User: What surface does this minibinder cover on its target, the tail fiber assembly protein from Salmonella enterica?

Target: RSSDLMQGQVDGKYIEHRKGGPVLVEHREYTPEELVAQAEARKAELLAEAESVIAPLARAVKLKIATDEEIKRLEAWELYSVMVNRVDTANPDWPEKPAQI

Starting binder: SLEEALEAVRRMRELNEAQFELSMRELAENAGDMTPAQAAIGKKVIEAKFKLRQLQLKRAEEDLEEEAAEQQQ

Co-folded model of the target and the binder:
């Protein structure tokens, strides 16, 4: 999908989409349904990002080779993941990502 | 023209469906290297992006159909 610019360019006299989606669909006034769908997509993406950080750190802990810093980072990202999962997509309040270590 | 714009939006909806199918296939091909949690989250990302894109394109199609109807008297 991120590489779908060629499809948009083929139909480009009506629709252009690059970064952030197609021009025709990006109205200034989003409907409540569109806002919920946007929040659902963001929530899924944030959970995927958190999982990518968590998985290797959890493995290091399981193998008993994690450093103290890796343990703290794991705990911070696990908390973040829980908080993101609880976000109400009808009224989203996004938690701050953990500080990088 | 409006007719060309409508055809383009309808084609974009079809391409979104094809992209969804491709993304799901790629997820399945990579599942052996994933935990169940990673696979489930990956599926949710694909589904959420598909749903959002379809909503945006459906609204664009409806707006164009409305404009075309006004042109037809």
């Amino acid at each position: 999908r991120s590489s779908d610019l060629m499809q948009g360019q083929v139909d480009g006299k009506y629709i252009e989409h690059r970064k952030g989606g197609p021009v025709l669909v990006e109205h200034r006034e989003y409907t409540p349904e569109e806002l919920v769908a946007q929040a659902e997509a963001r929530k899924a993406e944030l959970l995927a990002e958190a999982e990518s950080v968590i998985a290797p750190l959890a493995r290091a802990v399981k193998l008993k080779i994690a450093t103290d810093e890796e343990i703290k980072r794991l705990e911070a990202w696990e908390l973040y993941s829980v908080m993101v999962n609880r976000v109400d997509t009808a009224n989203p309040d996004w938690p701050e990502k953990p500080a990088q270590i | 023209s409006l007719e060309e714009a409508l055809e383009a939006v309808r084609r974009m909806r079809e391409l979104n469906e094809a992209q969804f199918e491709l993304s799901m296939r790629e997820l399945a091909e990579n599942a052996g290297d994933m935990t169940p949690a990673q696979a489930a989250i990956g599926k949710k990302v694909i589904e959420a992006k598909f749903k959002l894109r379809q909503l945006q394109l459906k609204r664009a199609e409806e707006d164009l159909e409305e404009e075309a109807a006004e042109q037809q008297q």

Advisor: Mainly one face of a target helix, where small alanines lie among acidic glutamates. The structures and changes in binding described here are all computed, not measured.

The binder's second helix lays Ile41, Val45, Ala48 and Leu52 over target Ala48, Ala44, Ala41 and Ala37, respectively. Alongside, binder Lys49, Lys51 and Arg59 form salt bridges with target Glu45, Glu40 and Glu34. This design is the initial running best.

User: Is Arg11Lys+Gln19Glu a binder candidate I'd regret ordering?

Advisor: Not really; predicted binding is about the same. Both replacements sit in the first helix. Position 11 has no stable contact either way, and position 19 loses only a glancing touch on target Arg1. The starting design stays.

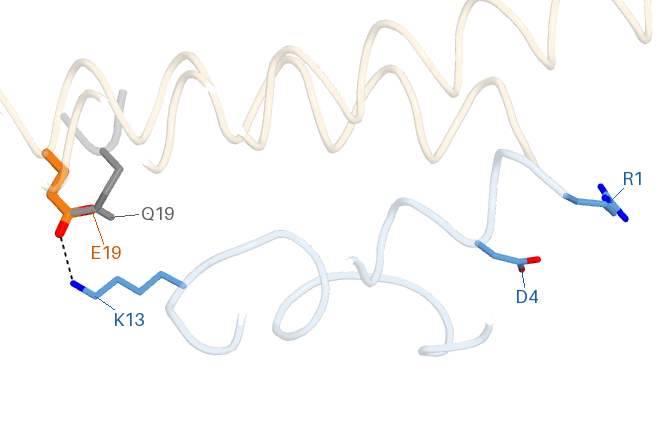
Gln19Glu, with the old side chain gray, the new one orange, and target Arg1, Asp4 and Lys13 blue. Dashes in these pictures mark polar contacts in a single prediction; the discussion ignores those that don't recur across predictions.

User: Can I order Gln38Phe+Leu57Trp without worrying about losing binding?

Advisor: No, binding is predicted to drop, so neither is kept. In the second helix, Phe38 rests against target Glu51 as glutamine does, while Trp57 only grazes target Ile15 and Pro22. The binder shifts, and its Ile41 leaves target Leu47. The added bulk may disturb the fit.

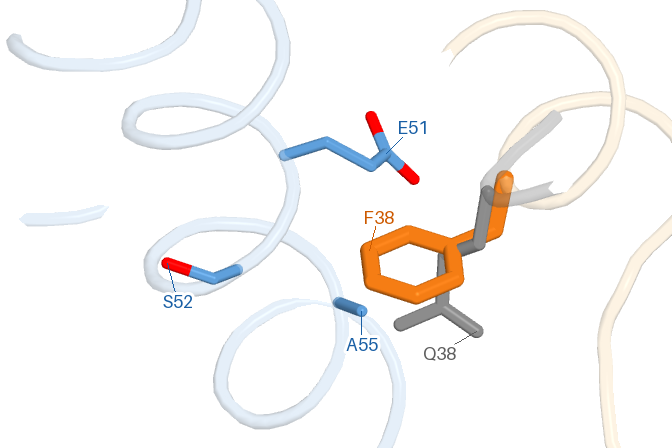
Gln38Phe beside target Glu51, Ser52 and Ala55.

User: How does Ala48Lys compare with the running best in affinity?

Advisor: It outperforms it in the predictions. Alanine at this central position touches only target Ala41. Lysine keeps that contact, lies against target Glu40 and forms a salt bridge with it. Its hydrocarbon stem and positive tip seem well matched to an alanine beside an acid. This becomes the running best.

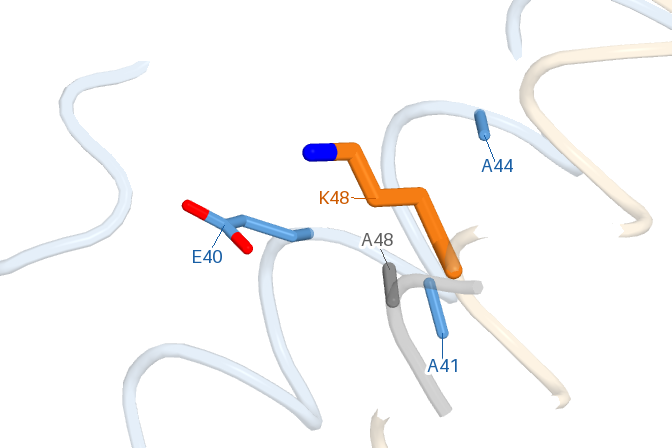
Ala48Lys beside target Glu40, Ala41 and Ala44.

User: Can Lys48Ala+Arg53Val out-bind the running best?

Advisor: No, it is predicted to fall short. Position 48 gives up the bridge to target Glu40, and position 53, further along the helix, loses contact with target Met6. Undoing the helpful lysine is a likely cause, though valine's share is not isolated.

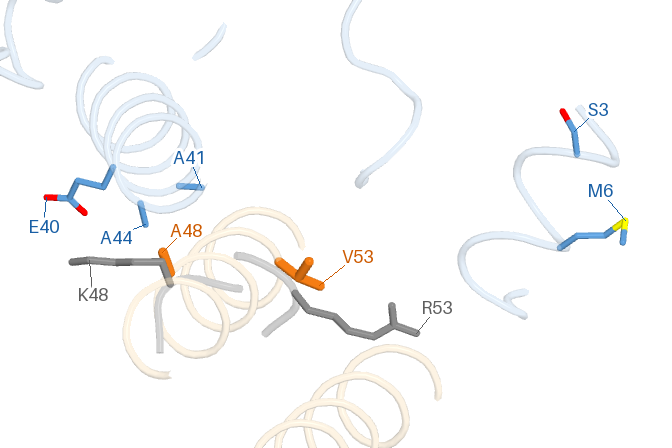
Lys48Ala+Arg53Val with target Met6, Glu40, Ala41 and Ala44.

User: Would I regret ordering Lys48Ile+Leu57Ile?

Advisor: Probably; predicted binding gets much worse. The candidate cannot be placed reliably on the target, so its contacts are unknown. Binder Leu57 has no stable contact to lose, whereas isoleucine cannot reproduce Lys48's bridge to target Glu40, which may explain part of the drop.

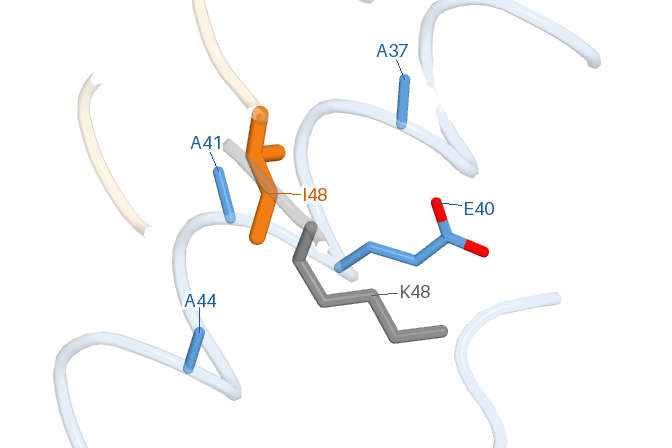
Lys48Ile beside target Ala37, Glu40, Ala41 and Ala44.

User: Can I order Leu52His+Gln71Glu without risking binding?

Advisor: No, binding is expected to fall sharply, and no dependable bound arrangement emerges. Binder Leu52 sits against target Ala37 and Gln38, while Gln71, near the chain's end, has no lasting partner. A rigid, polar histidine ring may fit poorly in leucine's place.

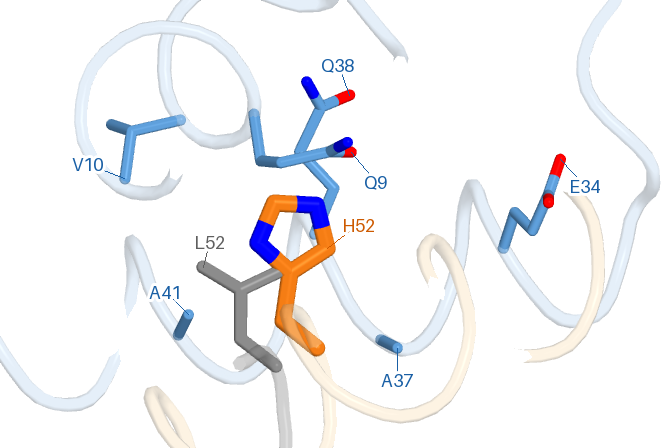
Leu52His beside target Glu34, Ala37, Gln38 and Ala41.

User: How does Arg59Phe+Ala60Asp measure up against the running best?

Advisor: It comes out ahead in predicted affinity. Late in the second helix, Arg59 has a salt bridge to target Glu34 and a hydrogen bond to the backbone of target Glu29. Phenylalanine trades these for packing across target Thr31, Glu33 and Glu34, whose carbon atoms can support a ring. Asp60 pairs with target Arg28, where alanine has no partner.

Either replacement could supply the gain, which comes despite binder Ile41 slipping off target Leu47. Both carry forward.

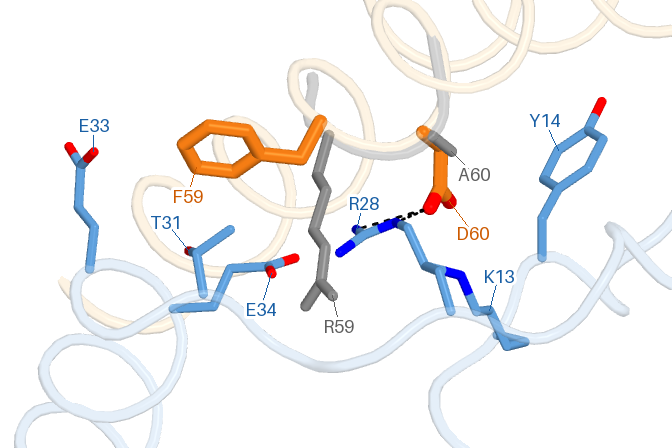
Arg59Phe+Ala60Asp with target Arg28, Thr31, Glu33 and Glu34, the old binder overlaid on the new pose.

User: Can Met12His+Leu55Asn bind more tightly than the running best?

Advisor: No, its computed binding is far weaker, with no trustworthy placement. Met12, in the first helix, has no persistent contact in the running best, but Leu55, in the second, leans on target Glu33. Polar asparagine may sacrifice that packing and also favors helices less than leucine.

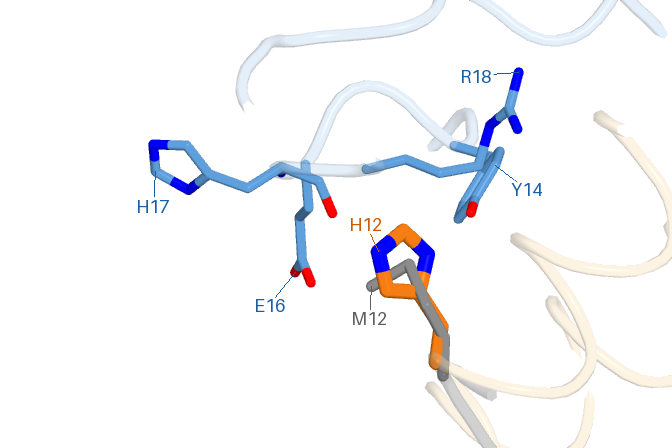
Met12His overlaid on the earlier pose, with target Tyr14, Glu16, His17 and Arg18.

User: Is Gln56Arg something I'd regret ordering?

Advisor: Probably; this single replacement makes predicted binding much worse. Gln56, in the second helix, makes a backbone hydrogen bond with target Arg28, and the candidate has no reliable bound structure. A longer, positive side chain may crowd or repel that arginine.

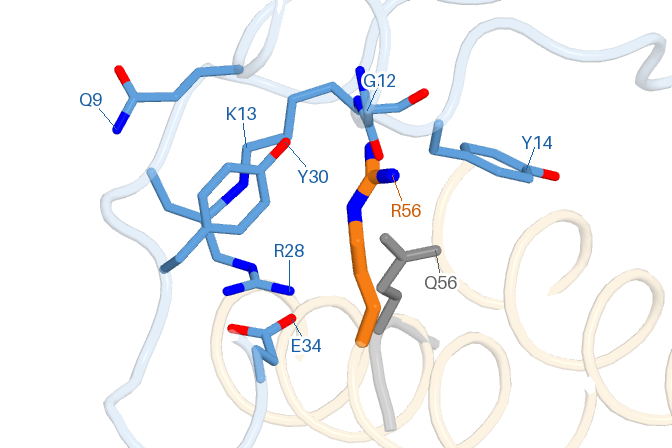
Gln56Arg overlaid on the earlier pose, with target Arg28, Tyr30 and Glu34.

User: Is Ala5Arg+Met12Gln safe to order, binding-wise?

Advisor: No, a large loss is predicted. Neither first-helix position holds the target before or after. The binder moves, its Phe59 losing target Glu33 and its Asp63 gaining a salt bridge to target Arg28. These contacts do not explain so large a drop.

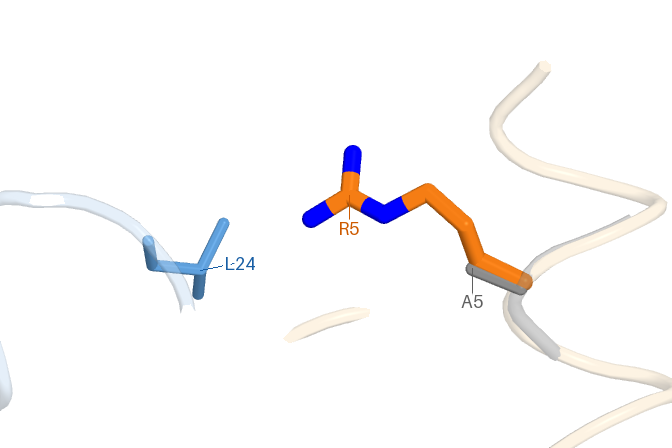
Ala5Arg with target Leu24, the old binder overlaid on the new pose.

User: Where does Ala8Arg+Gln38Arg stand against the running best?

Advisor: Far below it in predicted affinity, with no convincing placement. Beforehand, binder Ala8 has no regular partner and Gln38 lies against target Glu51. Arginine might look attractive beside that acid, and the contacts leave the loss unexplained.

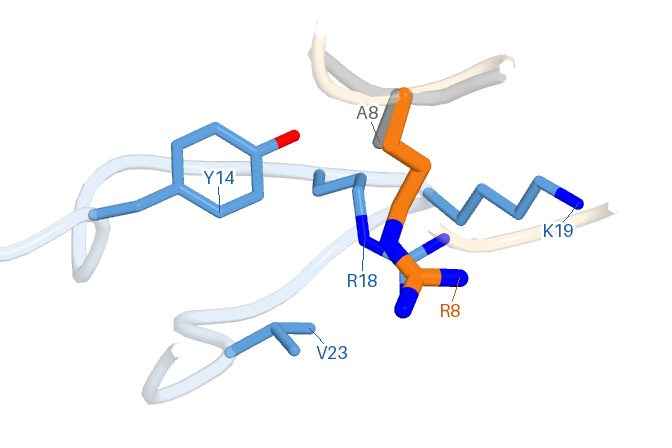
Ala8Arg overlaid on the earlier pose, with target Tyr14, Arg18, Lys19 and Val23.

User: Can Lys44Glu+Leu52Val out-bind the running best?

Advisor: Yes, it is predicted to, and both second-helix replacements carry forward. Position 44 only brushes target Ala44 with either charge. Val52 keeps leucine's contacts with target Ala37 and Gln38, while binder Gln38 comes away from target Glu51. Smaller valine may let the helices settle together better, but neither replacement can take sole credit.

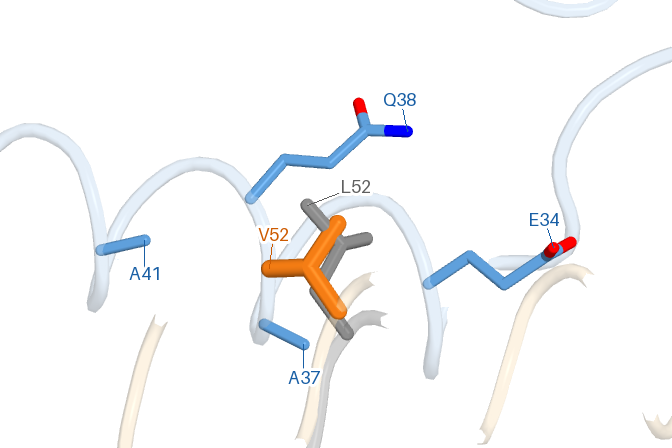
Leu52Val beside target Glu34, Ala37, Gln38 and Ala41.

User: Would I be sorry to order Asn16Lys+Arg53Val?

Advisor: No, it improves predicted binding and becomes the running best. These positions, one in each helix, have no sustained target contact on either side of the change. The binder shifts and its Leu55 gains packing against target Glu34, so the benefit may be indirect.

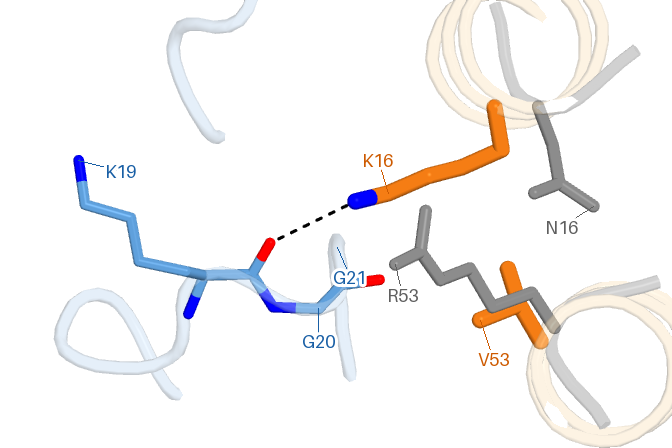
Asn16Lys+Arg53Val with target Lys19, Gly20 and Gly21.

User: Can I order Val52Leu+Phe59Arg without losing binding?

Advisor: No, modelled binding drops steeply. Leu52 covers the same target Ala37 and Gln38 as valine. Arg59 regains its bonds to target Glu29 and Glu34, but loses the ring's contact with Glu33 and brings positive charge near target Arg28. That repulsion may contribute, and an added bridge from binder Lys51 to target Glu40 does not rescue the candidate.

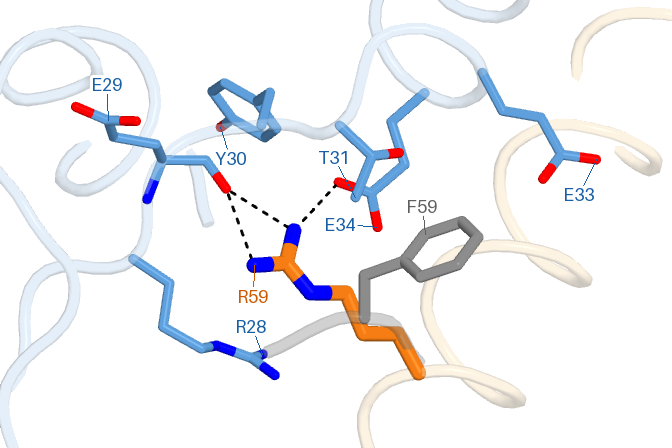
Phe59Arg beside target Arg28, Glu29, Thr31, Glu33 and Glu34.

User: How does Arg11Lys+Lys51Arg compare with the running best?

Advisor: It matches it closely in predicted affinity and is not adopted. Position 11 remains unengaged. In the second helix, position 51 exchanges a faint touch on target Ala37 for a salt bridge with target Glu33. Surface salt bridges often add little, since water already satisfies both charges.

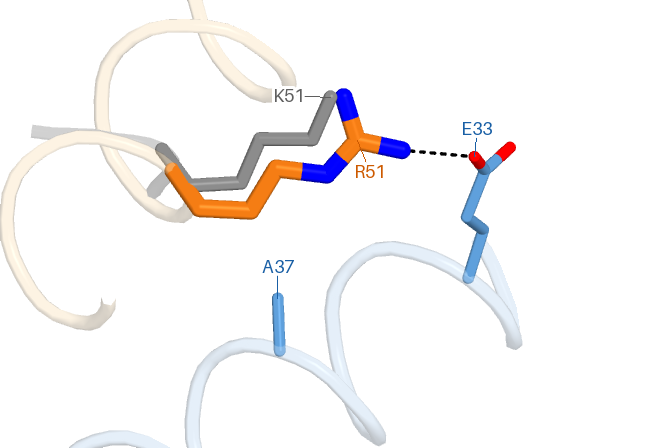
Lys51Arg beside target Glu33 and Ala37.

User: Can Lys48Ala+Phe59Arg beat the running best?

Advisor: No, its predicted binding falls far short. Binder Ala48 retains target Ala41 but loses Glu40 and Ala44, and Arg59 again approaches the positive target Arg28. Binder Lys51 picks up the bridge to target Glu40, apparently without making up for these changes.

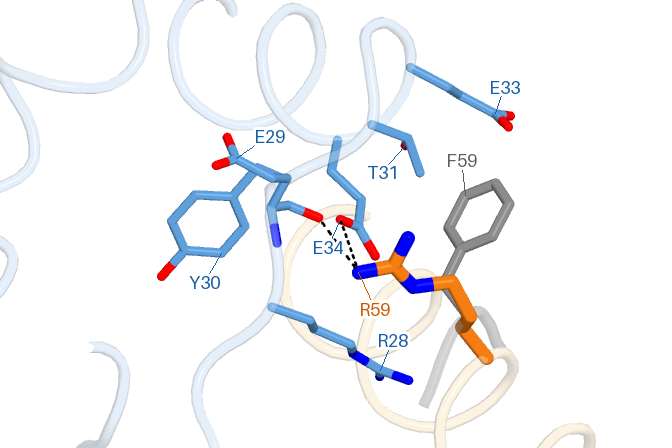
Phe59Arg with target Arg28, Glu29, Thr31 and Glu34.

User: Is Asp63Ser an order I'd regret?

Advisor: Not really; computed binding is about unchanged, and the running best stays. Asp63, late in the second helix, only skims target Arg28, and serine has no stable partner. Binder Phe59 moves from target Glu33 and Glu34 onto Arg28, and Asp60 loses its salt bridge, suggesting that this end tolerates some rearrangement.

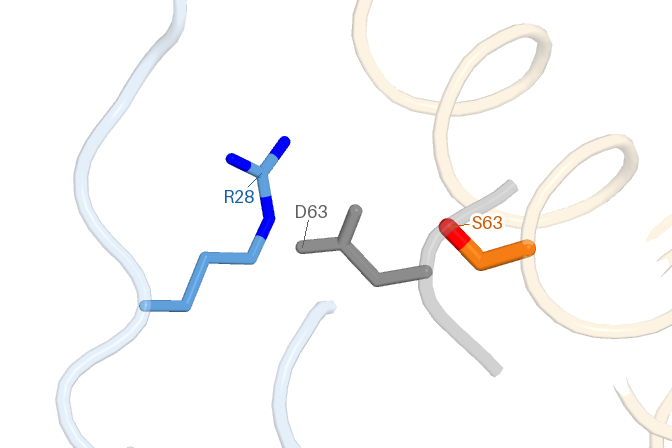
Asp63Ser beside target Arg28.

User: Can I order Arg13Gln+Gln56Lys without worrying about binding?

Advisor: No, binding is expected to be far weaker, and the bound arrangement is uncertain. Arg13, in the first helix, has no firm contact, whereas Gln56 has its backbone hydrogen bond with target Arg28. Together with Gln56Arg, this suggests that a long, positive side chain is unwelcome there.

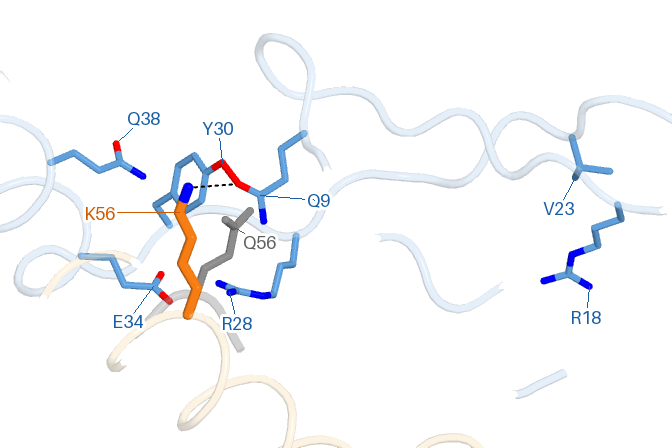
Gln56Lys beside target Arg18, Arg28, Tyr30 and Glu34.

User: Which design is best overall?

Advisor: The one carrying Asn16Lys+Lys44Glu+Ala48Lys+Leu52Val+Arg53Val+Arg59Phe+Ala60Asp. It is predicted to bind far better than the start, with a confidently modelled interface.

Final binder: SLEEALEAVRRMRELKEAQFELSMRELAENAGDMTPAQAAIGKEVIEKKFKVVQLQLKFDEEDLEEEAAEQQQ

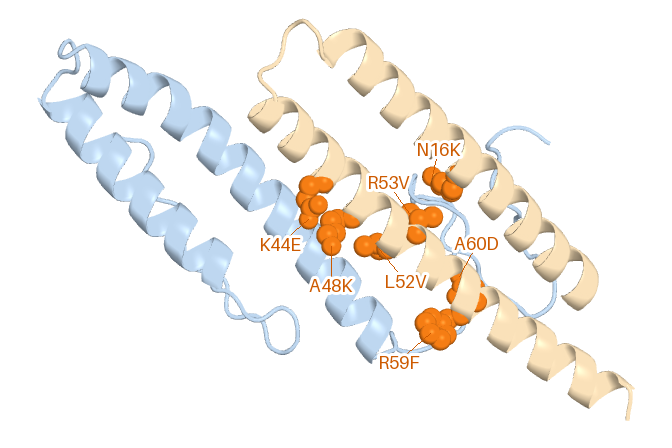
The whole final complex, with the target pale blue, the binder pale orange and side chains that differ from the start as orange spheres.

User: What does this target want from a binder?

Advisor: The predictions favor a helix with aliphatic side chains over the target's alanines: binder Ile41 on target Ala48, Val45 on Ala44 and Val52 on Ala37. Lysines reach the flanking acids, binder Lys48 pairing with target Glu40 and Lys49 with Glu45. Lys48 is the only gain isolated by a single replacement.

Where the target helix meets its preceding loop, they favor hydrophobic packing, with binder Leu55 and Phe59 against target Glu33 and Glu34. Near target Arg28 they favor neutral or acidic partners, here Gln56 and Asp60, although the latter's bridge appears dispensable. Binder Glu4, Ala8, Met12, Leu57 and Leu64 add contacts with target loop residues Met6, Pro22 and Leu24.

They argue against positive charge at binder position 56 and probably 59, despite the acids nearby, and against removing Lys48. Histidine at 52, asparagine at 55 and bulky residues at 38 also look unfavorable, though that evidence comes only from paired replacements.